The starting design was a nanobody set against pantoate--beta-alanine ligase (AMP-forming) from an unclassified member of the Acidobacteriota, possibly a single domain of that enzyme.

Target: MVCPPVREADGLALSSRNVYLNAEERKAAIVLYRALEATRSELAAGVRDALQLQAVLQRTLGAERRARVDYAEVVDAESFEPVMRVSKPCYVLLAVFIGKTRLIDNLYIEPQSPGSEDLVFHF

Starting nanobody: EVQLVESGGGLVQAGESLRLSCAASGSILSVSKVGWYRQPPGKQREGVAAIFRSDLIIYAESVKGRFAISKANAKNTVYLQMNSLRPEDTAVYYCKVTYGGVDYWGQGTQVTVSS

Here is the predicted structure of the unmutated complex.
């Protein structure tokens, strides 16, 4: 299991690259965390289809005009391949340009127990 | 067309180290998912380590703390440093690069760890 990112109080993943964000970009950078939270909310509501989750990620990131998505995927934690449906441990992986700075973030998701429909989210 | 050439395999004793290399044709690694997979004798191929396009690295539980994946984009090469090798690490190791939605595989390199 990948350790969750260390985060600033507003959810921004801690990174040395954050020093390159100007004040407006720093505000915009929260969109990565917001996209992960939006994905968690959809999963909590029962959505499991990866295409629907990707659409949520893209819509959330696209609402921030300073953000340009480089990479957004949901991948199986054991095979490392894209999933069609969330049912086993997986990662949501993001790489997003905020201005000229490329930021990354991730969310690890697993069933509460093997075969459970209940999920645990590791921000 | 992407071509991958693995090297660095061989026969070693338990506890020793090996470094595998995978040379890719063309300057594509910065925009690719790269990974190492292995096929133990008589078993199915399994994931070992991957660097995703997001630059996140994921390891199989059995190799965490012993293996390290890396890449040198300027050299078009993916590496797997394998430390504290065990007999159960014996396998054919394959490099995989996913570029433009297409998976490319190397031919594999044999690693044999004797006790």
């Amino acid at each position: 299991m990948v350790c969750p990112p260390v985060r600033e109080a507003d959810g921004l993943a801690l990174s040395s690259r954050n020093v390159y964000l100007n004040a407006e970009e720093r505000k915009a950078a929260i969109v990565l965390y917001r996209a992960l939270e939006a994905t968690r909310s959809e999963l909590a509501a029962g959505v499991r289809d990866a295409l629907q989750l990707q659409a949520v990620l893209q819509r959330t990131l696209g609402a921030e005009r300073r953000a340009r998505v480089d990479y957004a995927e949901v991948v199986d934690a054991e095979s490392f391949e894209p999933v069609m449906r969330v049912s086993k441990p997986c990662y949501v992986l993001l790489a997003v340009f905020i201005g000229k700075t490329r930021l990354i973030d991730n969310l690890y998701i697993e069933p509460q127990s093997p075969g459970s429909e209940d999920l645990v989210f590791h921000f | 067309e992407v071509q991958l050439v693995e090297s660095g395999g061989g026969l070693v004793q338990a506890g020793e180290s090996l470094r595998l290399s995978c040379a890719a044709s063309g300057s594509i690694l910065s925009v690719s998912k790269v990974g190492w997979y292995r096929q133990p004798p008589g078993k199915q191929r399994e994931g070992v380590a991957a660097i995703f396009r997001s630059d996140l690295i994921i390891y199989a539980e059995s190799v965490k703390g012993r293996f390290a994946i890396s890449k040198a984009n300027a050299k078009n090469t993916v590496y797997l440093q394998m430390n504290s090798l065990r007999p159960e690490d014996t396998a054919v190791y394959y490099c995989k690069v996913t570029y433009g939605g297409v998976d490319y595989w190397g031919q594999g390199t044999q690693v044999t760890v004797s006790s």

The nanobody laid its CDR2 across the target's β-strands and an adjoining loop. Binder A50, F52 and I58 gathered around target F80 together with framework Y37, while binder L56 rested on target L93 and N106. Salt bridges joined binder D55 to target R102, and binder K33 and K96 to target E81. Numbering runs sequentially along each chain and follows no antibody scheme.

All structures were computed rather than measured, so every effect on binding is a prediction. A script chose the mutations, applying each set to the best design so far, called the baseline.

## Trial 1: F52L/R53V/K96V

Binder F52 lay against target V75, F80 and L93, R53 engaged target D70, Y71 and R102, and K96 paired with target E81. With F52L/R53V/K96V built in, the target was predicted to find the nanobody a far looser partner. No reliable pose emerged. An aromatic ring and two positive charges had gone together, so the cost could not be apportioned.

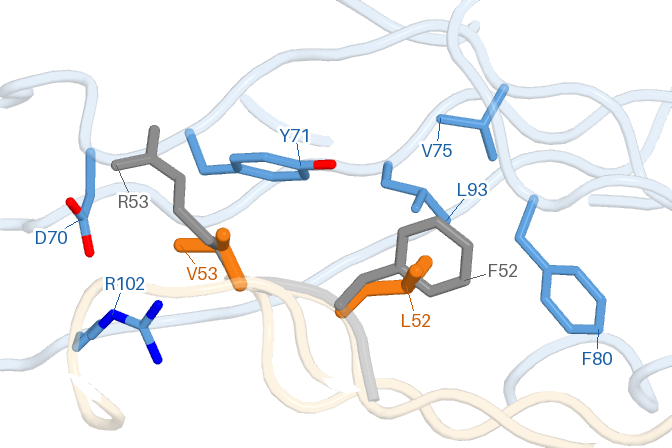
F52L and R53V laid onto the earlier pose, with old side chains gray, new ones orange, and target D70, Y71, V75, F80, L93 and R102 blue. Only one of the repeated predictions is pictured each time, with dashes for its possible hydrogen bonds; some don't hold up in repeat predictions, and the text doesn't count them.

## Trial 2: A50N/F52M/S54V

Binder A50 and F52 both touched target F80, and S54 touched target Y71. Were the binder to take on A50N/F52M/S54V, the model indicated, a large loss of binding would follow. Its placement became uncertain, perhaps because a polar amide and a flexible methionine suited the hydrophobic patch poorly.

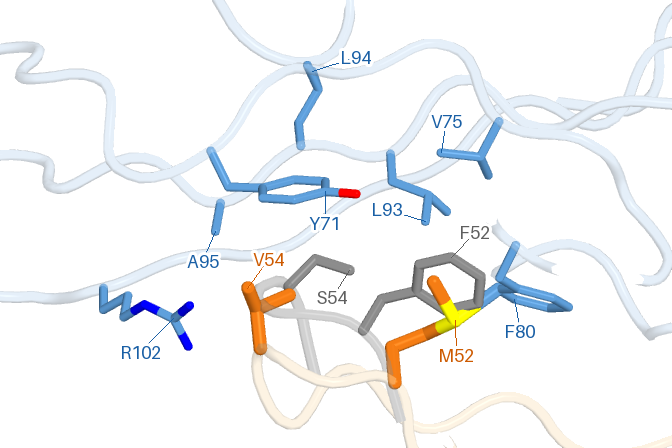
F52M and S54V near target Y71, V75, F80 and L93.

## Trial 3: R53Y

Binder R53 leaned on target Y71 and hydrogen-bonded to the backbone of target D70. The predicted effect of R53Y on affinity was detrimental. The new contacts were unresolved, but tyrosine may have been unable to reproduce the hydrogen bonding of arginine.

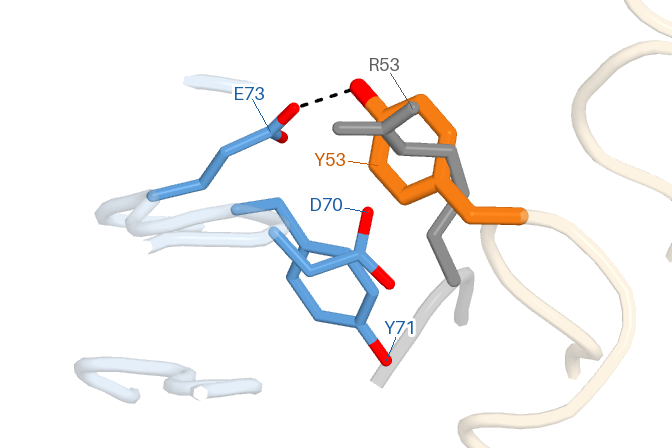
R53Y beside target D70, Y71 and E73.

## Trial 4: A50L/R53S/D55G

Binder A50 met target F80, R53 met target D70 and Y71, and D55 bridged to target R102. The A50L/R53S/D55G mutant was expected to bind much less avidly than the baseline. It found no settled orientation. Crowding at position 50 and the removal of two polar anchors were both plausible causes.

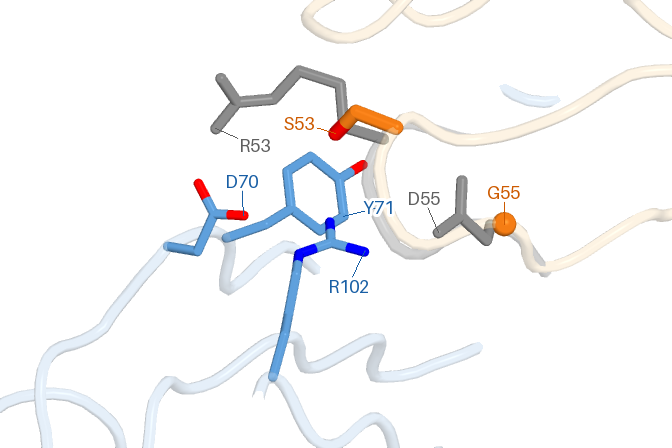
R53S and D55G overlaid on the earlier pose, with target D70, Y71 and R102.

## Trial 5: A50F/S54H/L56E

The small binder residues A50 and S54 adjoined target F80 and Y71, respectively, while L56 covered target L93 and N106. Against the baseline, A50F/S54H/L56E was computed to be far worse. The complex was poorly defined, and either added bulk or a carboxylate on a nonpolar surface could have been responsible.

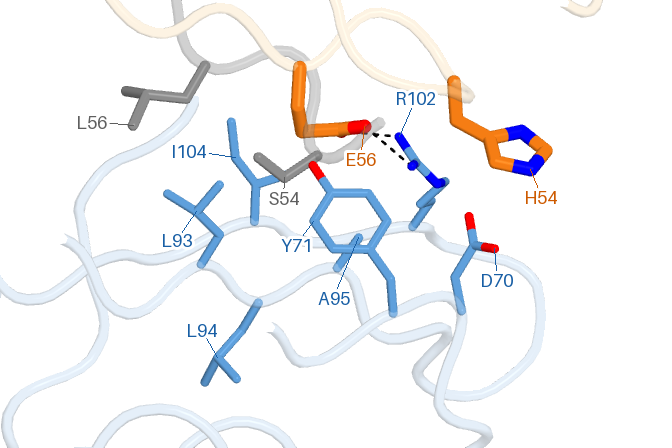
L56E and S54H among target Y71, L93, R102 and I104.

## Trial 6: K33R/F52P/L56Y

Binder K33 contacted target F80 and E81, and F52 and L56 shared target L93. Engineering in K33R/F52P/L56Y made the nanobody a much looser partner in the prediction. No dependable contacts could be assigned. Proline removed a ring capable of broad packing and may also have distorted CDR2, although it was not tested alone.

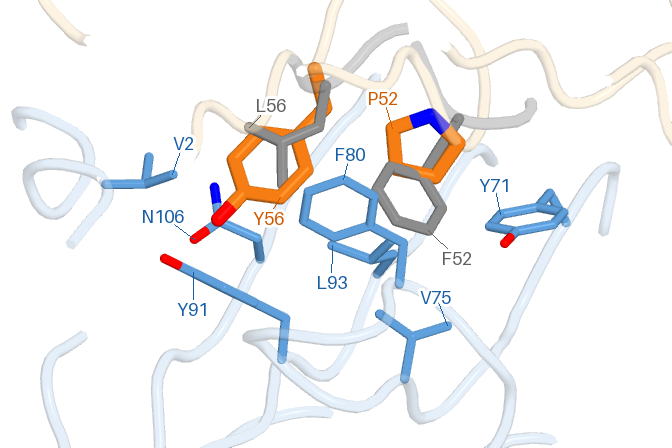
L56Y and F52P superimposed on the earlier pose, near target V75, F80, L93 and N106.

## Trial 7: R53E

R53E reversed the charge of the binder side chain that reached over target Y71 to the backbone of D70. Adopting it was predicted to bring a loss of binding. The variant could not be placed with confidence, though repulsion from target D70 might have added to the cost of losing arginine.

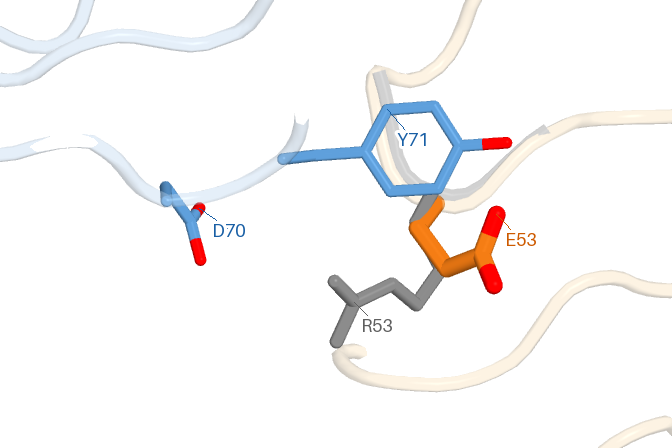
R53E laid onto the earlier pose beside target D70 and Y71.

## Trial 8: D55N

Binder D55 formed a salt bridge with target R102, and D55N kept its shape while removing its charge. The computed effect on affinity was unfavorable. Although the pose was uncertain, so small a change suggested that the charge itself mattered.

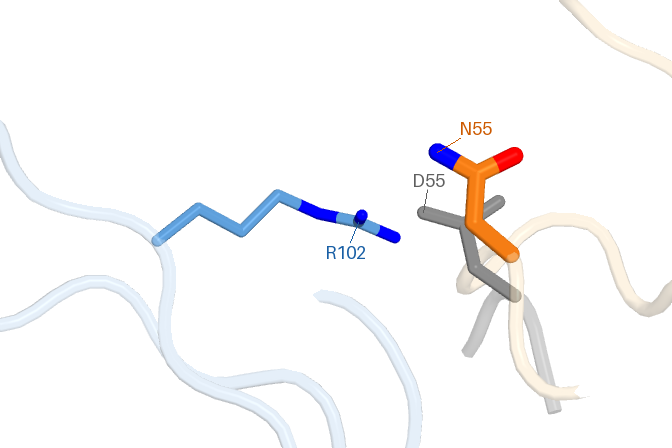
D55N with target R102.

## Trial 9: V31N/K33R/R53S

Binder V31 had no steady partner, whereas K33 held target F80 and E81, and R53 held target D70, Y71 and R102. The V31N/K33R/R53S mutant was predicted to bind far less avidly than the baseline. No clear binding mode remained. Losing R53 probably contributed, given the single mutations already tried there.

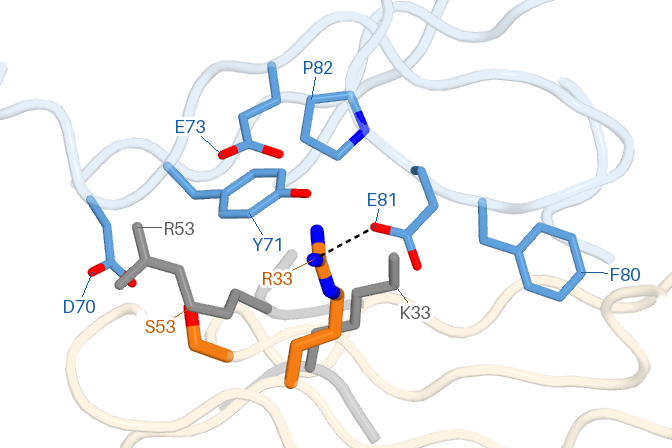
K33R and R53S with target D70, Y71, E73, F80 and E81.

## Trial 10: R53G

R53G removed the binder side chain that lay along target Y71 and reached D70. The modelled comparison with the baseline came out worse, with no trustworthy pose. Glycine could in principle preserve the backbone hydrogen bond to target R102, so lost side-chain contacts or extra loop flexibility seemed likelier causes.

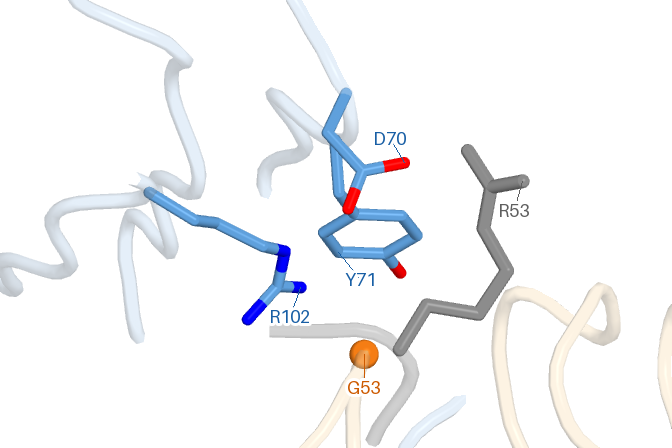
R53G near target D70, Y71 and R102.

## Trial 11: I57L

Binder I57 only grazed target V2. With I57L in place, the target was expected to find the nanobody a looser partner. The new arrangement was unresolved, and that faint original contact did not explain the result.

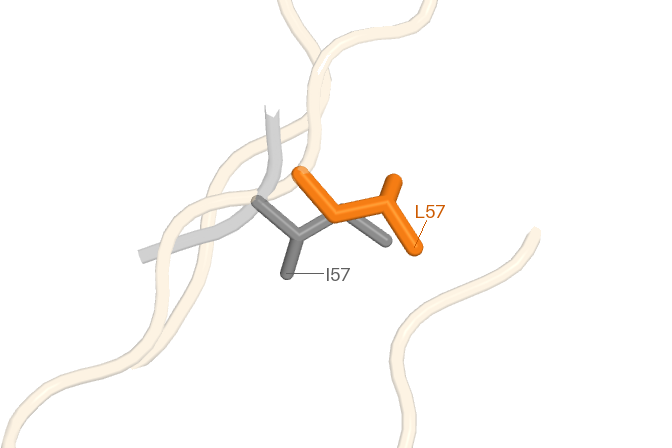
I57L, with no target residue near enough to be drawn.

## Trial 12: I58Y

Binder I58 nestled against target F80 and Y91. Were it replaced by tyrosine, the predicted result would be a severe loss of binding. The model offered no convincing pose, possibly because a site that fitted a compact aliphatic group had no room for a longer, hydroxyl-tipped ring.

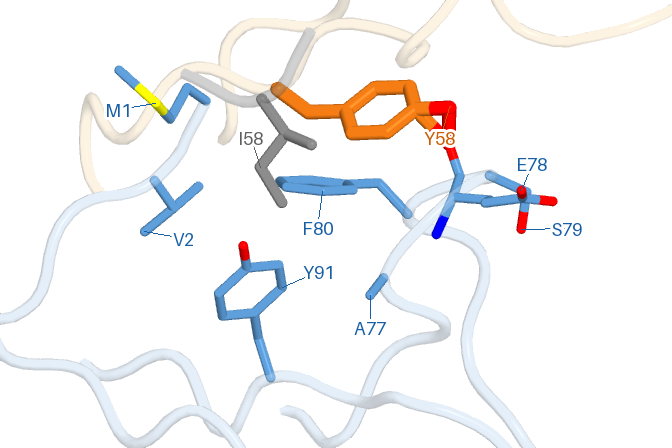
I58Y amid target A77, E78, S79, F80 and Y91.

## Trial 13: F52V/R53G/L56R

Binder F52 and L56 converged on target L93, while R53 lay on target Y71. The expected effect of F52V/R53G/L56R on affinity was strongly detrimental, and the starting design remained the baseline. New contacts could not be established. Shrinking two side chains and charging a third probably undermined the packing.

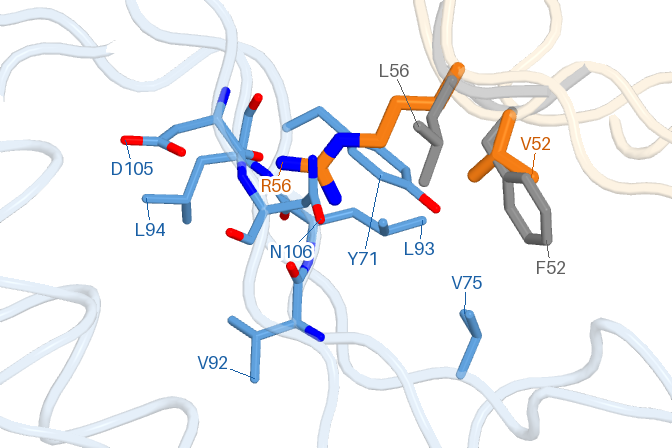
L56R and F52V placed on the earlier pose, with target Y71, V75, L93 and N106.

## Trial 14: F52W

Binder F52 occupied the patch formed by target V75, F80 and L93. The F52W mutant was predicted to bind more avidly than the baseline, and took its place.

Tryptophan kept target V75 and L93, exchanged F80 for Y71, and hydrogen-bonded to E73. Binder S54 gained a hydrogen bond to target Y71 and contact with R102, and binder L56 shifted from target N106 to I104. The salt bridges of binder K33 and D55 were lost. The indole's broader face and hydrogen-bond donor apparently outweighed those losses.

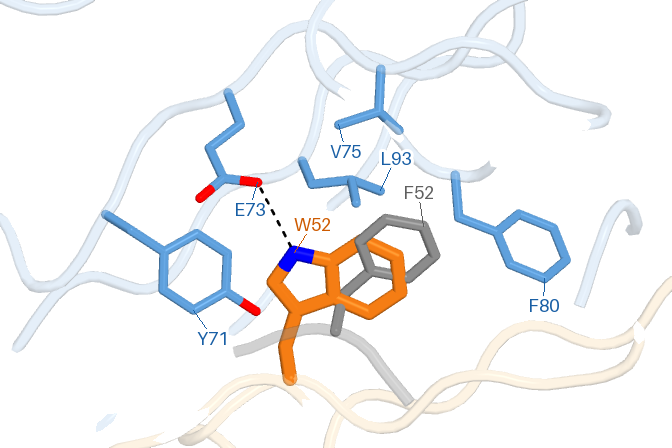
F52W against target Y71, E73, V75, F80 and L93.

## Trial 15: S54D

Binder S54 now hydrogen-bonded to target Y71 and touched R102. Set against the new baseline, S54D was computed to be much worse and was dropped.

The aspartate made no lasting contact. Binder R53 lost its hydrogen bonds to target D70 and R102, and Y37 lost its bond to target E81, although binder D55 regained its salt bridge. A short carboxylate may have been hard to accommodate where serine had fitted, displacing the loop.

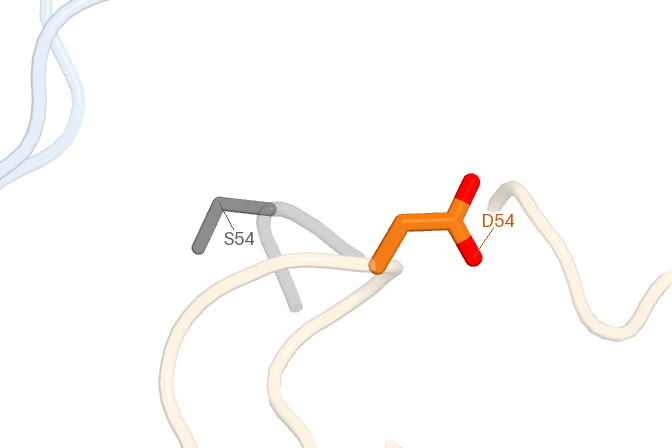
S54D with the old binder laid onto the new pose and no target residue close enough to draw.

## Trial 16: W52F/R53Y/L56F

Binder W52 contacted target Y71, E73, V75 and L93, R53 engaged target D70, Y71 and R102, and L56 touched target L93 and I104. With W52F/R53Y/L56F introduced, the target was predicted to find the nanobody a tighter partner, and this became the baseline.

The restored F52 again covered target V75, F80 and L93. Binder Y53 lay on target Y71 and hydrogen-bonded to E73, while F56 spread over target V2, Y71, L93, I104, D105 and N106. Binder K33 paired with target E73 and released the backbone of F80. Binder D55 bonded to target Y71 and R102, and binder S54 lost its hold on that tyrosine.

This design differed from the unfavorable variant of trial 3 only by L56F. The wider packing of F56 therefore probably drove the gain, at least alongside Y53.

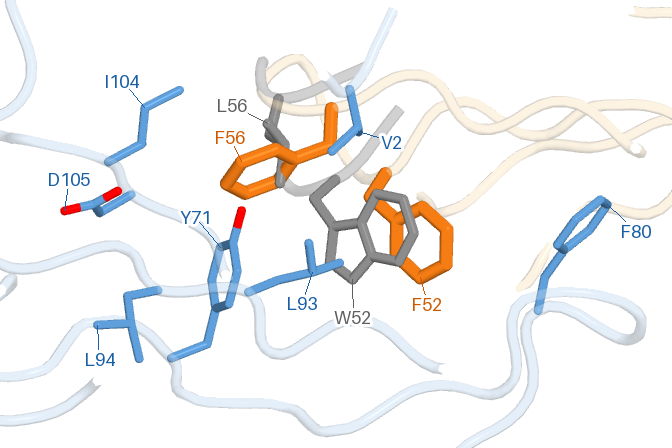
L56F and W52F with target V2, Y71, F80, L93, I104 and D105.

## Trial 17: S54E

In this baseline, binder S54 had no persistent contact with the target. The predicted effect of S54E on affinity was beneficial, and the mutation was carried forward. Glutamate found no steady partner either, so contacts left the gain unexplained. The contrast with S54D could have reflected the longer side chain or the altered neighbors.

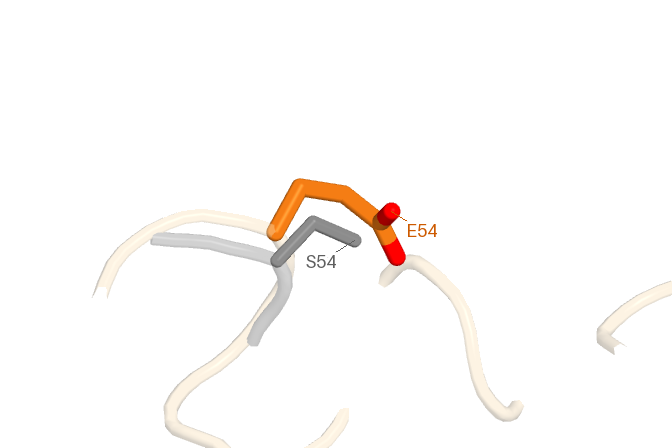
S54E, with no target residue within drawing distance.

## Trial 18: K33R/Y53E/F56L

Binder K33 paired with target E73, Y53 rested on target Y71, and F56 spanned target Y71, L93 and I104 through N106. The K33R/Y53E/F56L mutant was expected to bind far less avidly than the baseline and was discarded. It lacked a well-defined pose. Removing two rings from around target Y71 was a plausible cause, though K33R could have contributed.

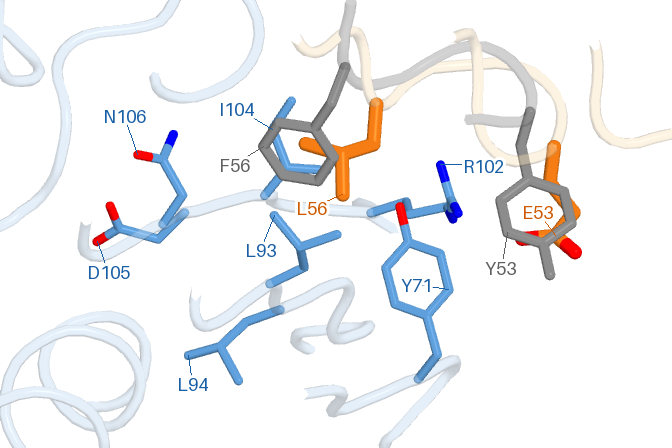
F56L and Y53E near target Y71, L93, I104, D105 and N106.

## Trial 19: A50S/Y53M/Y59F

Binder A50 touched target F80, Y53 touched target Y71, and Y59 merely brushed target M1 and F80. Relative to the baseline, A50S/Y53M/Y59F was predicted to be far worse and was not kept.

Each new residue retained its predecessor's contacts, but the unchanged binder F52 came away from target V75 and F80. The mutations may thus have acted indirectly, by unseating a neighbor from the hydrophobic patch.

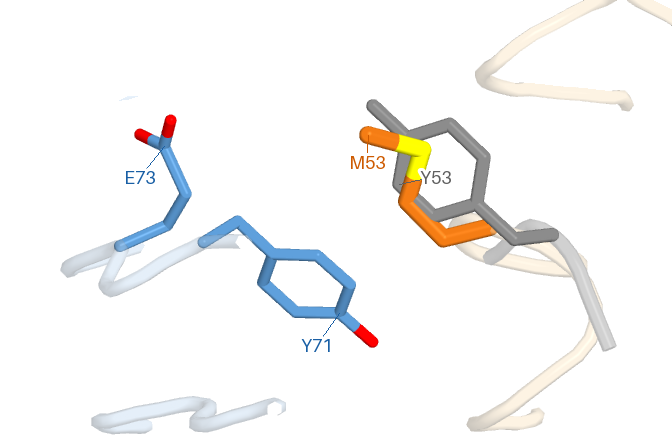
Y53M beside target Y71 and E73.

## The resulting design

The best design was that of trial 17, which carried R53Y/S54E/L56F relative to the start. It was predicted to bind far better than the starting nanobody, and its interface was modelled with confidence.

Final nanobody: EVQLVESGGGLVQAGESLRLSCAASGSILSVSKVGWYRQPPGKQREGVAAIFYEDFIIYAESVKGRFAISKANAKNTVYLQMNSLRPEDTAVYYCKVTYGGVDYWGQGTQVTVSS

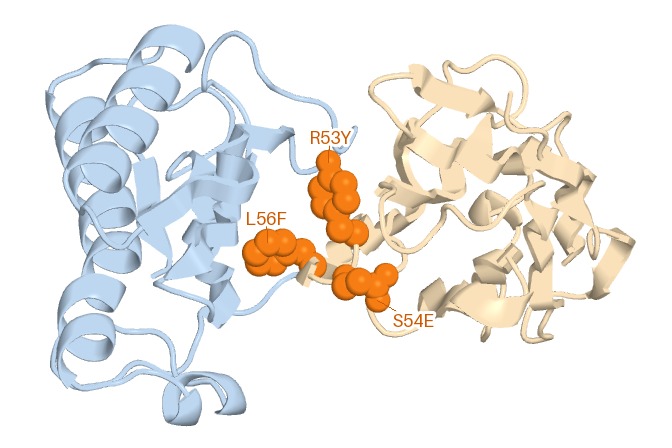
The whole final complex, with the target pale blue, the binder pale orange and the side chains of R53Y/S54E/L56F as orange spheres.

## What the target favored

The predictions favored an aromatic CDR2 surface. Binder position 52 suited phenylalanine or tryptophan over target V75 and L93, and position 56 suited phenylalanine reaching across target Y71, L93 and I104 through N106. At binder position 53, arginine fared best while L56 was present, and tyrosine served in the company of F56. Around target F80, the preferred designs kept the binder's small A50, aliphatic I58 and framework Y37.

Polar contacts bordered this core, with binder D55 facing target R102, and binder K33 and K96 facing target E73 and E81. Glutamate was favored at binder position 54 in the final setting, despite having no steady partner.

The predictions disfavored neutralizing binder D55, putting tyrosine at 58 or leucine at 57, and replacing an engaged S54 with aspartate. Every variant that enlarged binder A50 or made position 52 nonaromatic also fared badly, although those mutations were only tried in combination with others.